The target is a chemotaxis signal transduction protein, with this sequence: MPTSAAVQPPPWCLFRSDSRPFAVALEAVAEVVQADRLIRLAHCPPQILGLCTVRRDIVPVLSLNPGASGVEPETSVVVLVLRSDQGMWGIRIDREGTAVSDGVLNASAQGEPASGGAEVVGSVQRGDLAHAVINPDRTWRNVRALVEAWYQR

The starting design is a 79-residue minibinder: MPEYDISLINSIKNNYFFIIIAKNALKTEEEREEFREHVIEVVKVKMAKLGSSPEEQEEEIEDVKEALEELFKEIEAEQ

This is the structural model for those sequences.
């Protein structure tokens, strides 16, 4: 069986979400969009900020730090849209958007879950900041489990 | 060839993440109706910003309505 930790090749897409620095493999990124507002759903776990339309798709938008984020209804939201083996989904990111890096993955933090279900597989340094590299497919599966558990409570 | 024909229907029918959320968040008829109205409003606003003709908007909205009805049938069958 393959190990659960996936090595993501460069280049990386760097971003911040709620001021925390993250990265994903650039190849996992479908696009970055600015949504005027999210479609709100009643009775959602805090990880789910809402839905946005991307071209002709509706994708769920997640927070990687649901306990700390303030969602301002009248402010546009920047969404990093990711591909996964089970559909597209998005992460709310900070307004500065994204950057690209060829940095080397440091896997010493592998396997430590971040708040909100993010599956951290290591870090990539850019300047003074270490960006937590997340595995998008594993993160999706972690979030699914959290959502399912939330609805079972 | 890039497919601008990928419709909201694909997301509703094939995006497992969206489907699991919808099954748990849209259990009553009132919740489903509110969601339908909200999605249609978002689509109308987005298409107007892109300069879509009224005919194109009407076609997309009808496709969205059909996809939502399929989703609601699936949710009801499982409850």
């Amino acid at each position: 069986m393959p190990t659960s930790a996936a090595v993501q090749p460069p280049p990386w897409c760097l971003f911040r979400s709620d001021s925390r620095p993250f990265a994903v493999a650039l190849e996992a990124v479908a696009e970055v969009v600015q949504a005027d507002r999210l479609i709100r759903l009643a009775h959602c776990p805090p990880q789910i900020l809402g839905l946005c339309t991307v071209r002709r798709d509706i994708v769920p938008v997640l927070s990687l730090n649901p306990g700390a984020s303030g969602v301002e209804p009248e402010t546009s939201v920047v969404v990093l849209v990711l591909r996964s083996d089970q559909g597209m989904w998005g992460i709310r990111i900070d307004r500065e958007g994204t950057a690209v890096s060829d940095g080397v993955l440091n896997a010493s933090a592998q396997g430590e879950p971040a708040s909100g279900g993010a599956e951290v597989v290591g870090s990539v340094q850019r300047g003074d900041l270490a960006h937590a590299v997340i595995n998008p497919d594993r993160t999706w599966r972690n979030v699914r489990a959290l959502v399912e558990a939330w609805y079972q409570r | 060839m890039p497919e601008y024909d990928i419709s909201l229907i694909n997301s509703i029918k094939n995006n497992y993440f969206f489907i699991i959320i919808a099954k748990n968040a849209l259990k009553t008829e009132e919740e489903r109706e509110e969601f339908r109205e909200h999605v249609i409003e978002v689509v109308k606003v987005k298409m107007a910003k892109l300069g879509s003709s009224p005919e194109e908007q009407e076609e997309e909205i009808e496709d969205v309505k059909e996809a939502l009805e399929e989703l609601f049938k699936e949710i009801e069958a499982e409850q």

The site on the target brings together strand residues such as Leu51, Thr53 and Ile58, loop residues such as Ile39, Leu41 and Arg56, and a helical stretch from Trp140 to Tyr151. Every structure and binding outcome here is computed, with no experiment behind it.

Each trial changes binder residues in the best design so far, which we call the reference. We begin with the starting design, which the model cannot place reliably on the target.

## Trial 1

We put arginine in place of Tyr4 and proline in place of Ser7, both in helix 1, and arginine in place of loop residue Asn15. None has a known partner. Predicted binding stays about the same. The binder still has no reliable position, and we keep the reference.

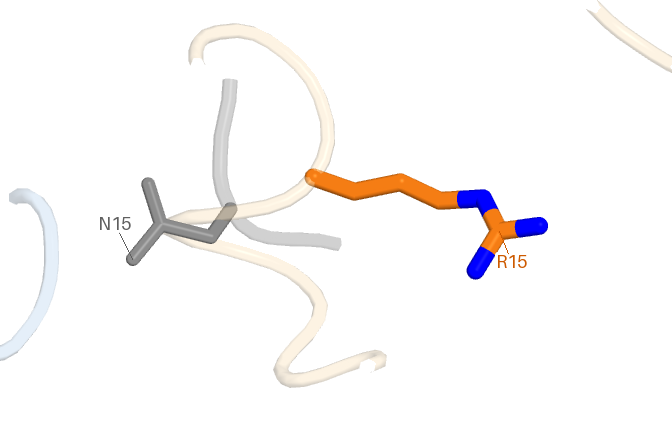
Arginine in place of Asn15, the old binder overlaid on the new pose, with no target residue near enough to draw; close-ups show old side chains gray, new ones orange and target residues blue. Throughout, dashed lines are the polar contacts of just the one model drawn; the text counts only contacts that most of the models share.

## Trial 2

Next come histidine in place of Leu8 in helix 1, leucine in place of Asn15, and arginine in place of His38 in helix 3. This variant is predicted to bind more weakly. With neither design securely docked, contacts cannot tell us why.

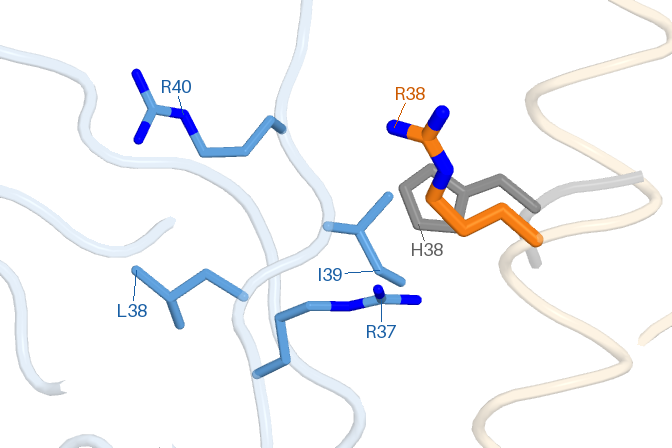
Arginine in place of His38, with target Arg37, Leu38, Ile39 and Arg40.

## Trial 3

Now take glutamate in place of Ser7 and, in helix 3, glutamine in place of Val42. The prediction hardly moves. Both side chains are longer and more polar, but no dependable interface emerges.

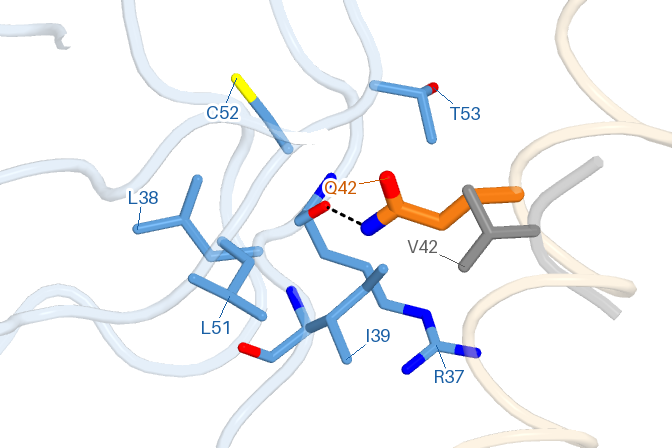
Glutamine in place of Val42, with target Ile39, Leu51 and Thr53 among the residues drawn.

## Trial 4

Helix 3 receives alanine in place of Glu31 and arginine in place of Lys49. Predicted binding is essentially unchanged. Removing one charge and reshaping another leaves the docking unresolved.

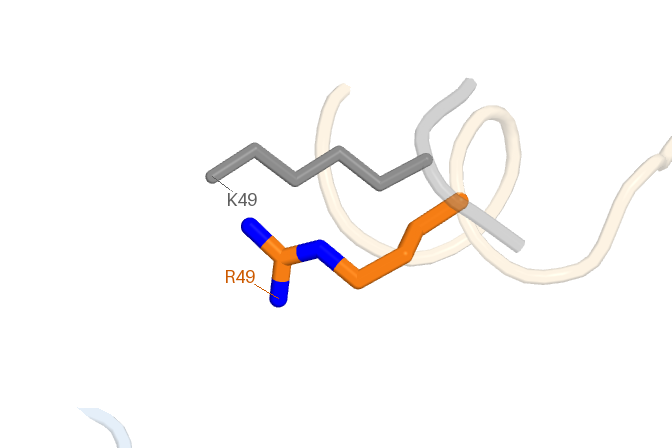
Arginine in place of Lys49, the old binder overlaid on the new pose, with no target residue in range.

## Trial 5

We try methionine in place of Tyr4 and, in helix 2, phenylalanine in place of Leu26. The result is predicted to bind about as well as the reference, and neither hydrophobic newcomer has a partner we can trust.

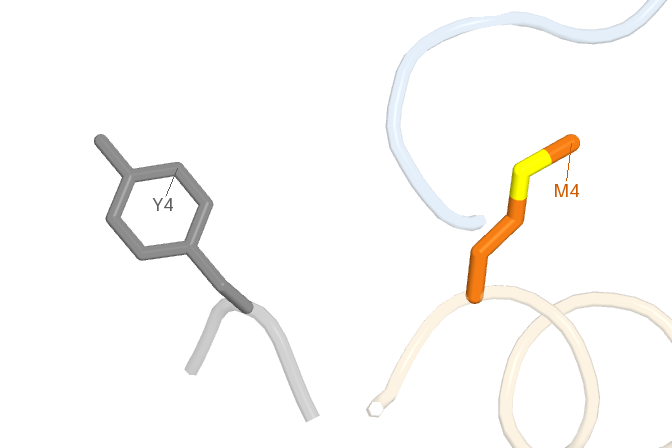
Methionine in place of Tyr4, the old binder overlaid on the new pose, with no target residue close by.

## Trial 6

Here we have proline in place of Asn15 and proline in place of Ile21 in helix 2. The model predicts weaker binding, still without a settled pose. Proline lacks the backbone NH needed in mid-helix, so position 21 may be distorting the binder itself.

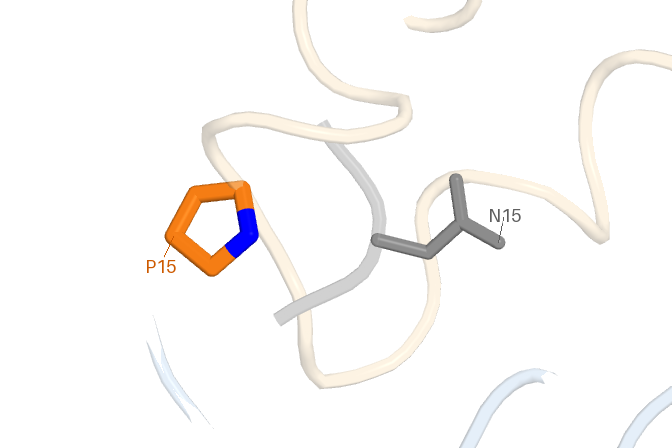
Proline in place of Asn15, the old binder overlaid on the new pose, with no target residue near enough to show.

## Trial 7

Helix 2 gets glycine in place of Phe18 and alanine in place of Leu26, and helix 3 gets glutamate in place of Lys46. The binder is predicted to bind more weakly. Losing two large hydrophobic side chains could be costly, but we have no trustworthy contacts to check.

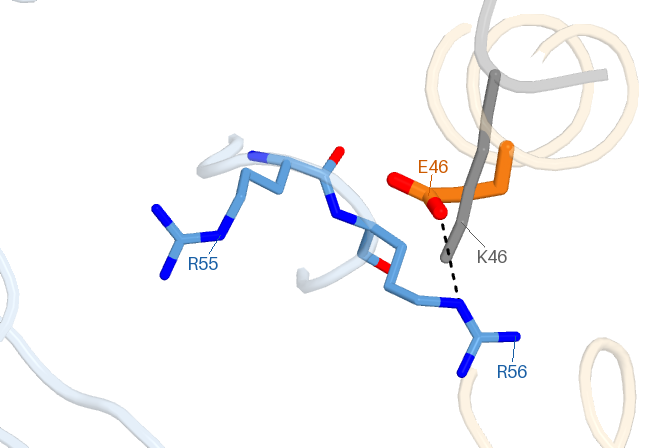
Glutamate in place of Lys46, with target Arg55 and Arg56.

## Trial 8

Both changes fall in helix 3: asparagine in place of His38 and glutamine in place of Lys49, neither of which has an established contact. This design is predicted to bind more tightly, and it becomes the reference, carrying both changes forward.

We now have a credible pose. Asn38 grazes target Ile39, and Gln49 brushes target Asp36. Such light contacts hardly explain the gain. Perhaps a small, neutral side chain at 38 fits better against this loop, but we cannot separate the two changes.

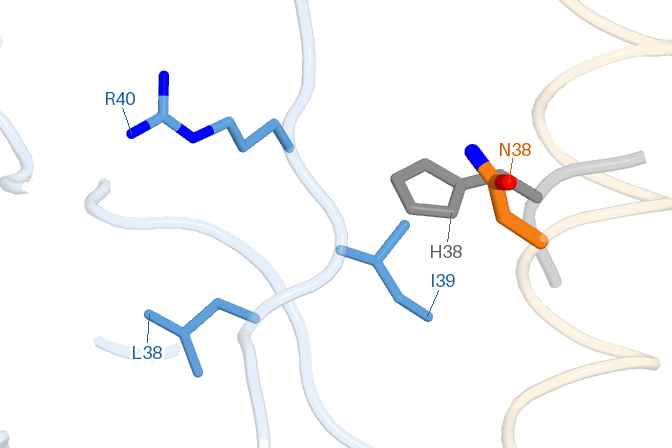
Asparagine in place of His38, with target Leu38, Ile39 and Arg40.

## Trial 9

We put valine in place of Ile12, aspartate in place of Phe18 and arginine in place of Lys46. In the reference, Ile12 rests on target Ile58, Phe18 covers target Leu51 and Ile58, and Lys46 hydrogen-bonds to the backbone of target Thr53.

The variant is predicted to bind more weakly, and its pose becomes uncertain. Aspartate is a likely culprit, since a charge pressed against hydrophobic side chains loses its water and gains no partner.

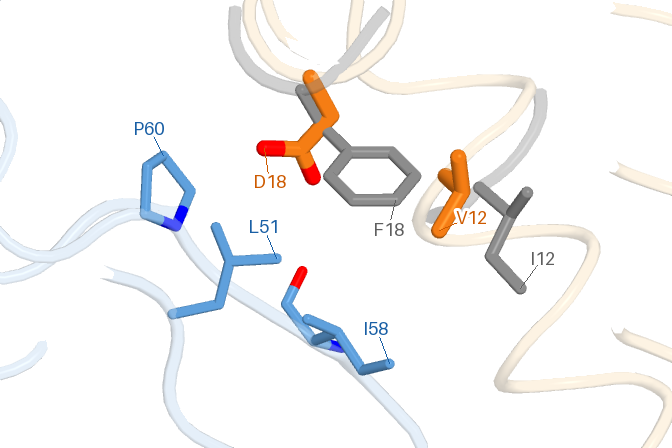
Aspartate in place of Phe18 and valine in place of Ile12, with target Leu51, Ile58 and Pro60.

## Trial 10

Consider glutamine in place of Asn15, isoleucine in place of Asn38 and asparagine in place of Glu41 in helix 3. Asn15 hydrogen-bonds to the backbone of target Met88, while the other two just reach target Ile39 and Arg37, respectively.

Predicted binding is far weaker, with no reliable docking. Glutamine's extra carbon may misplace the hydrogen bond, and branched, nonpolar isoleucine may suit the loop poorly.

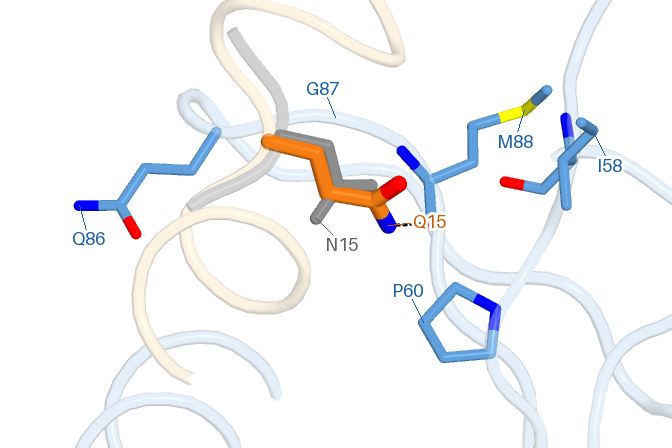
Glutamine in place of Asn15, with target Gln86, Gly87 and Met88 among the residues drawn.

## Trial 11

This time it is arginine in place of Phe35 in helix 3, aspartate in place of Lys46 and aspartate in place of Glu60 in helix 4. Phe35 lies against target Ile39, Leu41 and Leu51, Lys46 bonds to target Thr53, and Glu60 forms a salt bridge with target Arg56.

This combination is predicted to bind much more weakly, and the pose is lost. Arginine plausibly brings charge into a greasy patch, while the short aspartates may not reach the old partners.

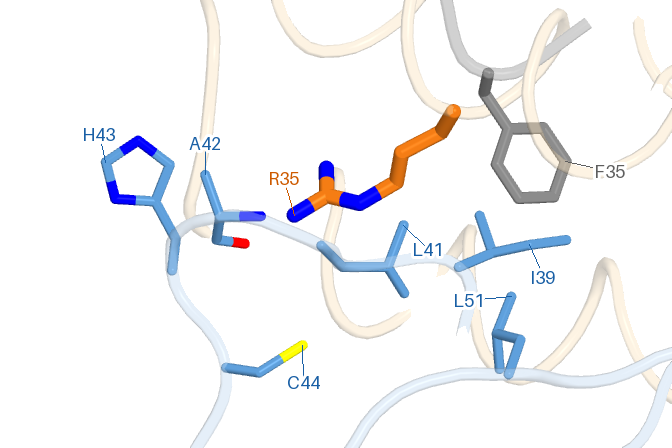
Arginine in place of Phe35, the variant overlaid on the earlier pose, with target Ile39, Leu41 and Leu51 among those drawn.

## Trial 12

We introduce methionine in place of Tyr16 and tyrosine in place of Ala25, both in helix 2, and arginine in place of Val45 in helix 3. Tyr16 leans on target Arg144 and Glu148, hydrogen-bonding to the latter. Ala25 sits against target Leu41, and Val45 skims target Asp36.

The model predicts far weaker binding and cannot place the binder. Tyrosine may simply be too large for the space alanine fills, though the other changes could contribute.

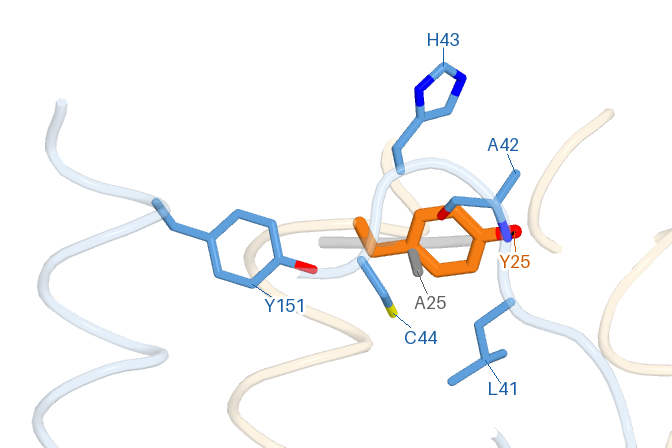
Tyrosine in place of Ala25, with target Leu41, Ala42, His43, Cys44 and Tyr151.

## Trial 13

Now we have leucine in place of Ser11 in helix 1, methionine in place of Ile21 and methionine in place of Glu60. The old residues meet target Asp57, Ile48 and Arg56, respectively.

The design is predicted to bind far more weakly, without a dependable pose. Two polar residues facing target charges have turned hydrophobic, which probably leaves those charges less well satisfied.

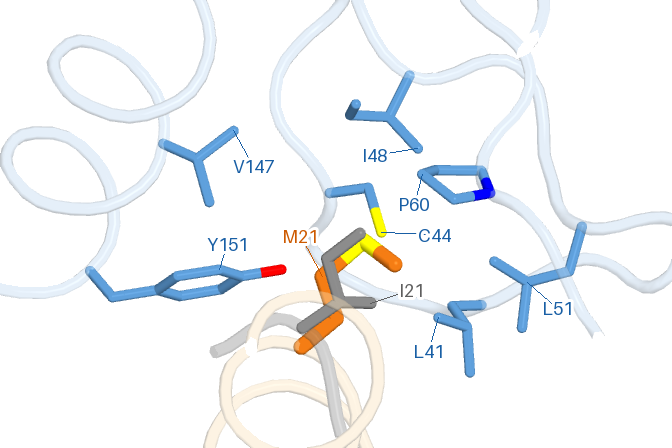
Methionine in place of Ile21, with target Leu41, Ile48, Val147 and Tyr151 among those drawn.

## Trial 14

Helix 3 takes isoleucine in place of Phe35, phenylalanine in place of Val42 and arginine in place of Lys46. Phe35 covers target Ile39, Leu41 and Leu51, Val42 nestles against target Ile39 and Thr53, and Lys46 bonds to the backbone of that threonine.

Weaker binding is predicted, and the docking turns uncertain. Positions 35 and 42 stay hydrophobic, so shape may matter, with one side chain shrinking and its neighbour swelling. Arginine at 46 is also a suspect, as it appears in trial 9 too.

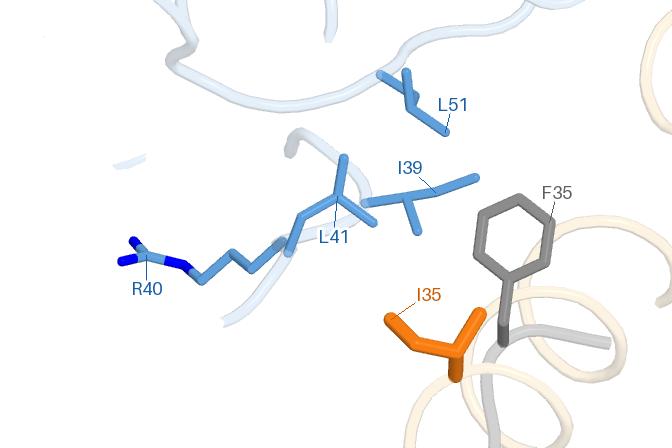
Isoleucine in place of Phe35, with target Ile39, Arg40, Leu41 and Leu51.

## Trial 15

We pair lysine in place of Leu8 with glutamine in place of Asn15. Leu8 lies along target Arg56, and Asn15 bonds to the backbone of target Met88.

The pair is predicted to bind more weakly, leaving no secure pose. Lysine could be repelled by the arginine, and glutamine may again be too long.

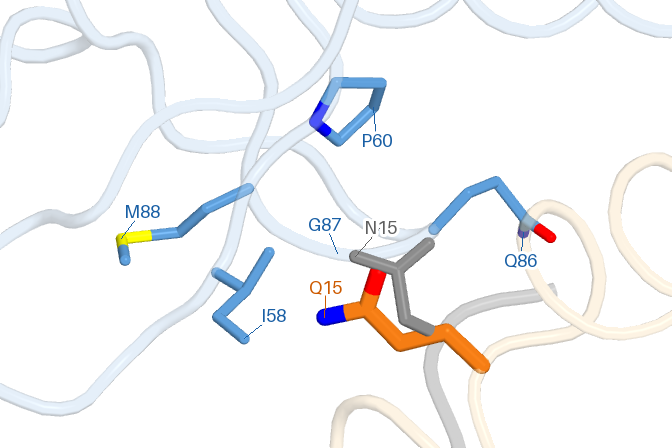
Glutamine in place of Asn15, with target Ile58, Pro60, Gln86, Gly87 and Met88.

## Trial 16

We put glycine in place of Asp5 in helix 1, proline in place of Tyr16 and lysine in place of Glu31 in helix 3. Asp5 forms a salt bridge with target Arg56, Tyr16 engages target Arg144 and Glu148, and Glu31 only grazes target His43.

This design is predicted to bind far more tightly, and it becomes the reference. The pose shifts. Gly5 has no lasting contact, Pro16 rests on target Gln86, and Lys31 lies against target His43. Binder Ser7 gains target Arg56, Asn15 gains target Gly87, and Phe17 trades target Val147 for Leu41. Binder Ala25 leaves target Leu41, and Phe35 leaves target Ile39.

Position 16 begins helix 2, where proline's rigid ring is well tolerated and may steady the turn. Methionine in trial 12 offers no such rigidity. Still, none of these three changes is tested alone.

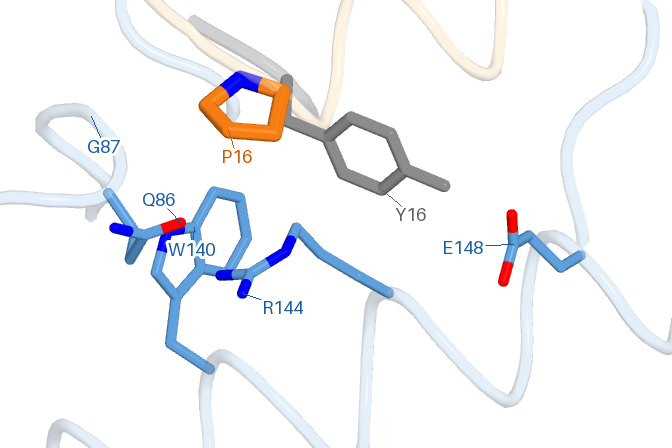
Proline in place of Tyr16, with target Gln86, Gly87, Trp140, Arg144 and Glu148.

## What this target wants

The best design comes from trial 16, with Gly5, Pro16, Lys31, Asn38 and Gln49. It is predicted to bind far more tightly than the start, through a confidently modelled interface.

Its sequence is: MPEYGISLINSIKNNPFFIIIAKNALKTEEKREEFRENVIEVVKVKMAQLGSSPEEQEEEIEDVKEALEELFKEIEAEQ

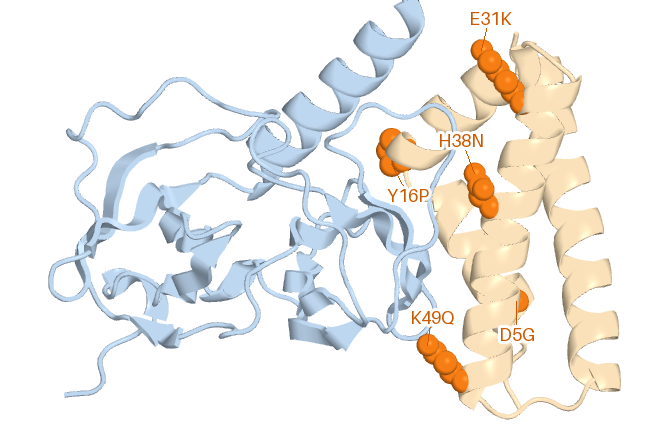
The final complex, target pale blue and binder pale orange, with side chains that differ from the start as orange spheres.

The predictions favor a closely fitted hydrophobic centre. Binder Phe17 spans target Leu41, Ile48, Pro60, Trp140 and Arg144. Binder Leu8, Ile12, Phe18 and Val42 gather around target Ile58, Ile21 and Phe35 cover target Leu41, and Ile20 lies along the target helix.

Around that centre they favor compact polar residues. Binder Ser11, Asn15 and Asn38 hydrogen-bond to the target backbone at Ile58, at Met88, and at Arg40 and Ala42, respectively. Binder Ser7 bonds to target Arg56, Glu34 to target His43, and Glu41 pairs with target Arg37. Proline appears to suit the start of helix 2, and lysine suits 46, beside target Thr53.

Since every change comes in company, the cautions are inferences. The predictions argue against charge at binder positions 8, 18 and 35, bulky rings at 25 and 42, glutamine at 15, greasy replacements facing target charges, and proline in mid-helix.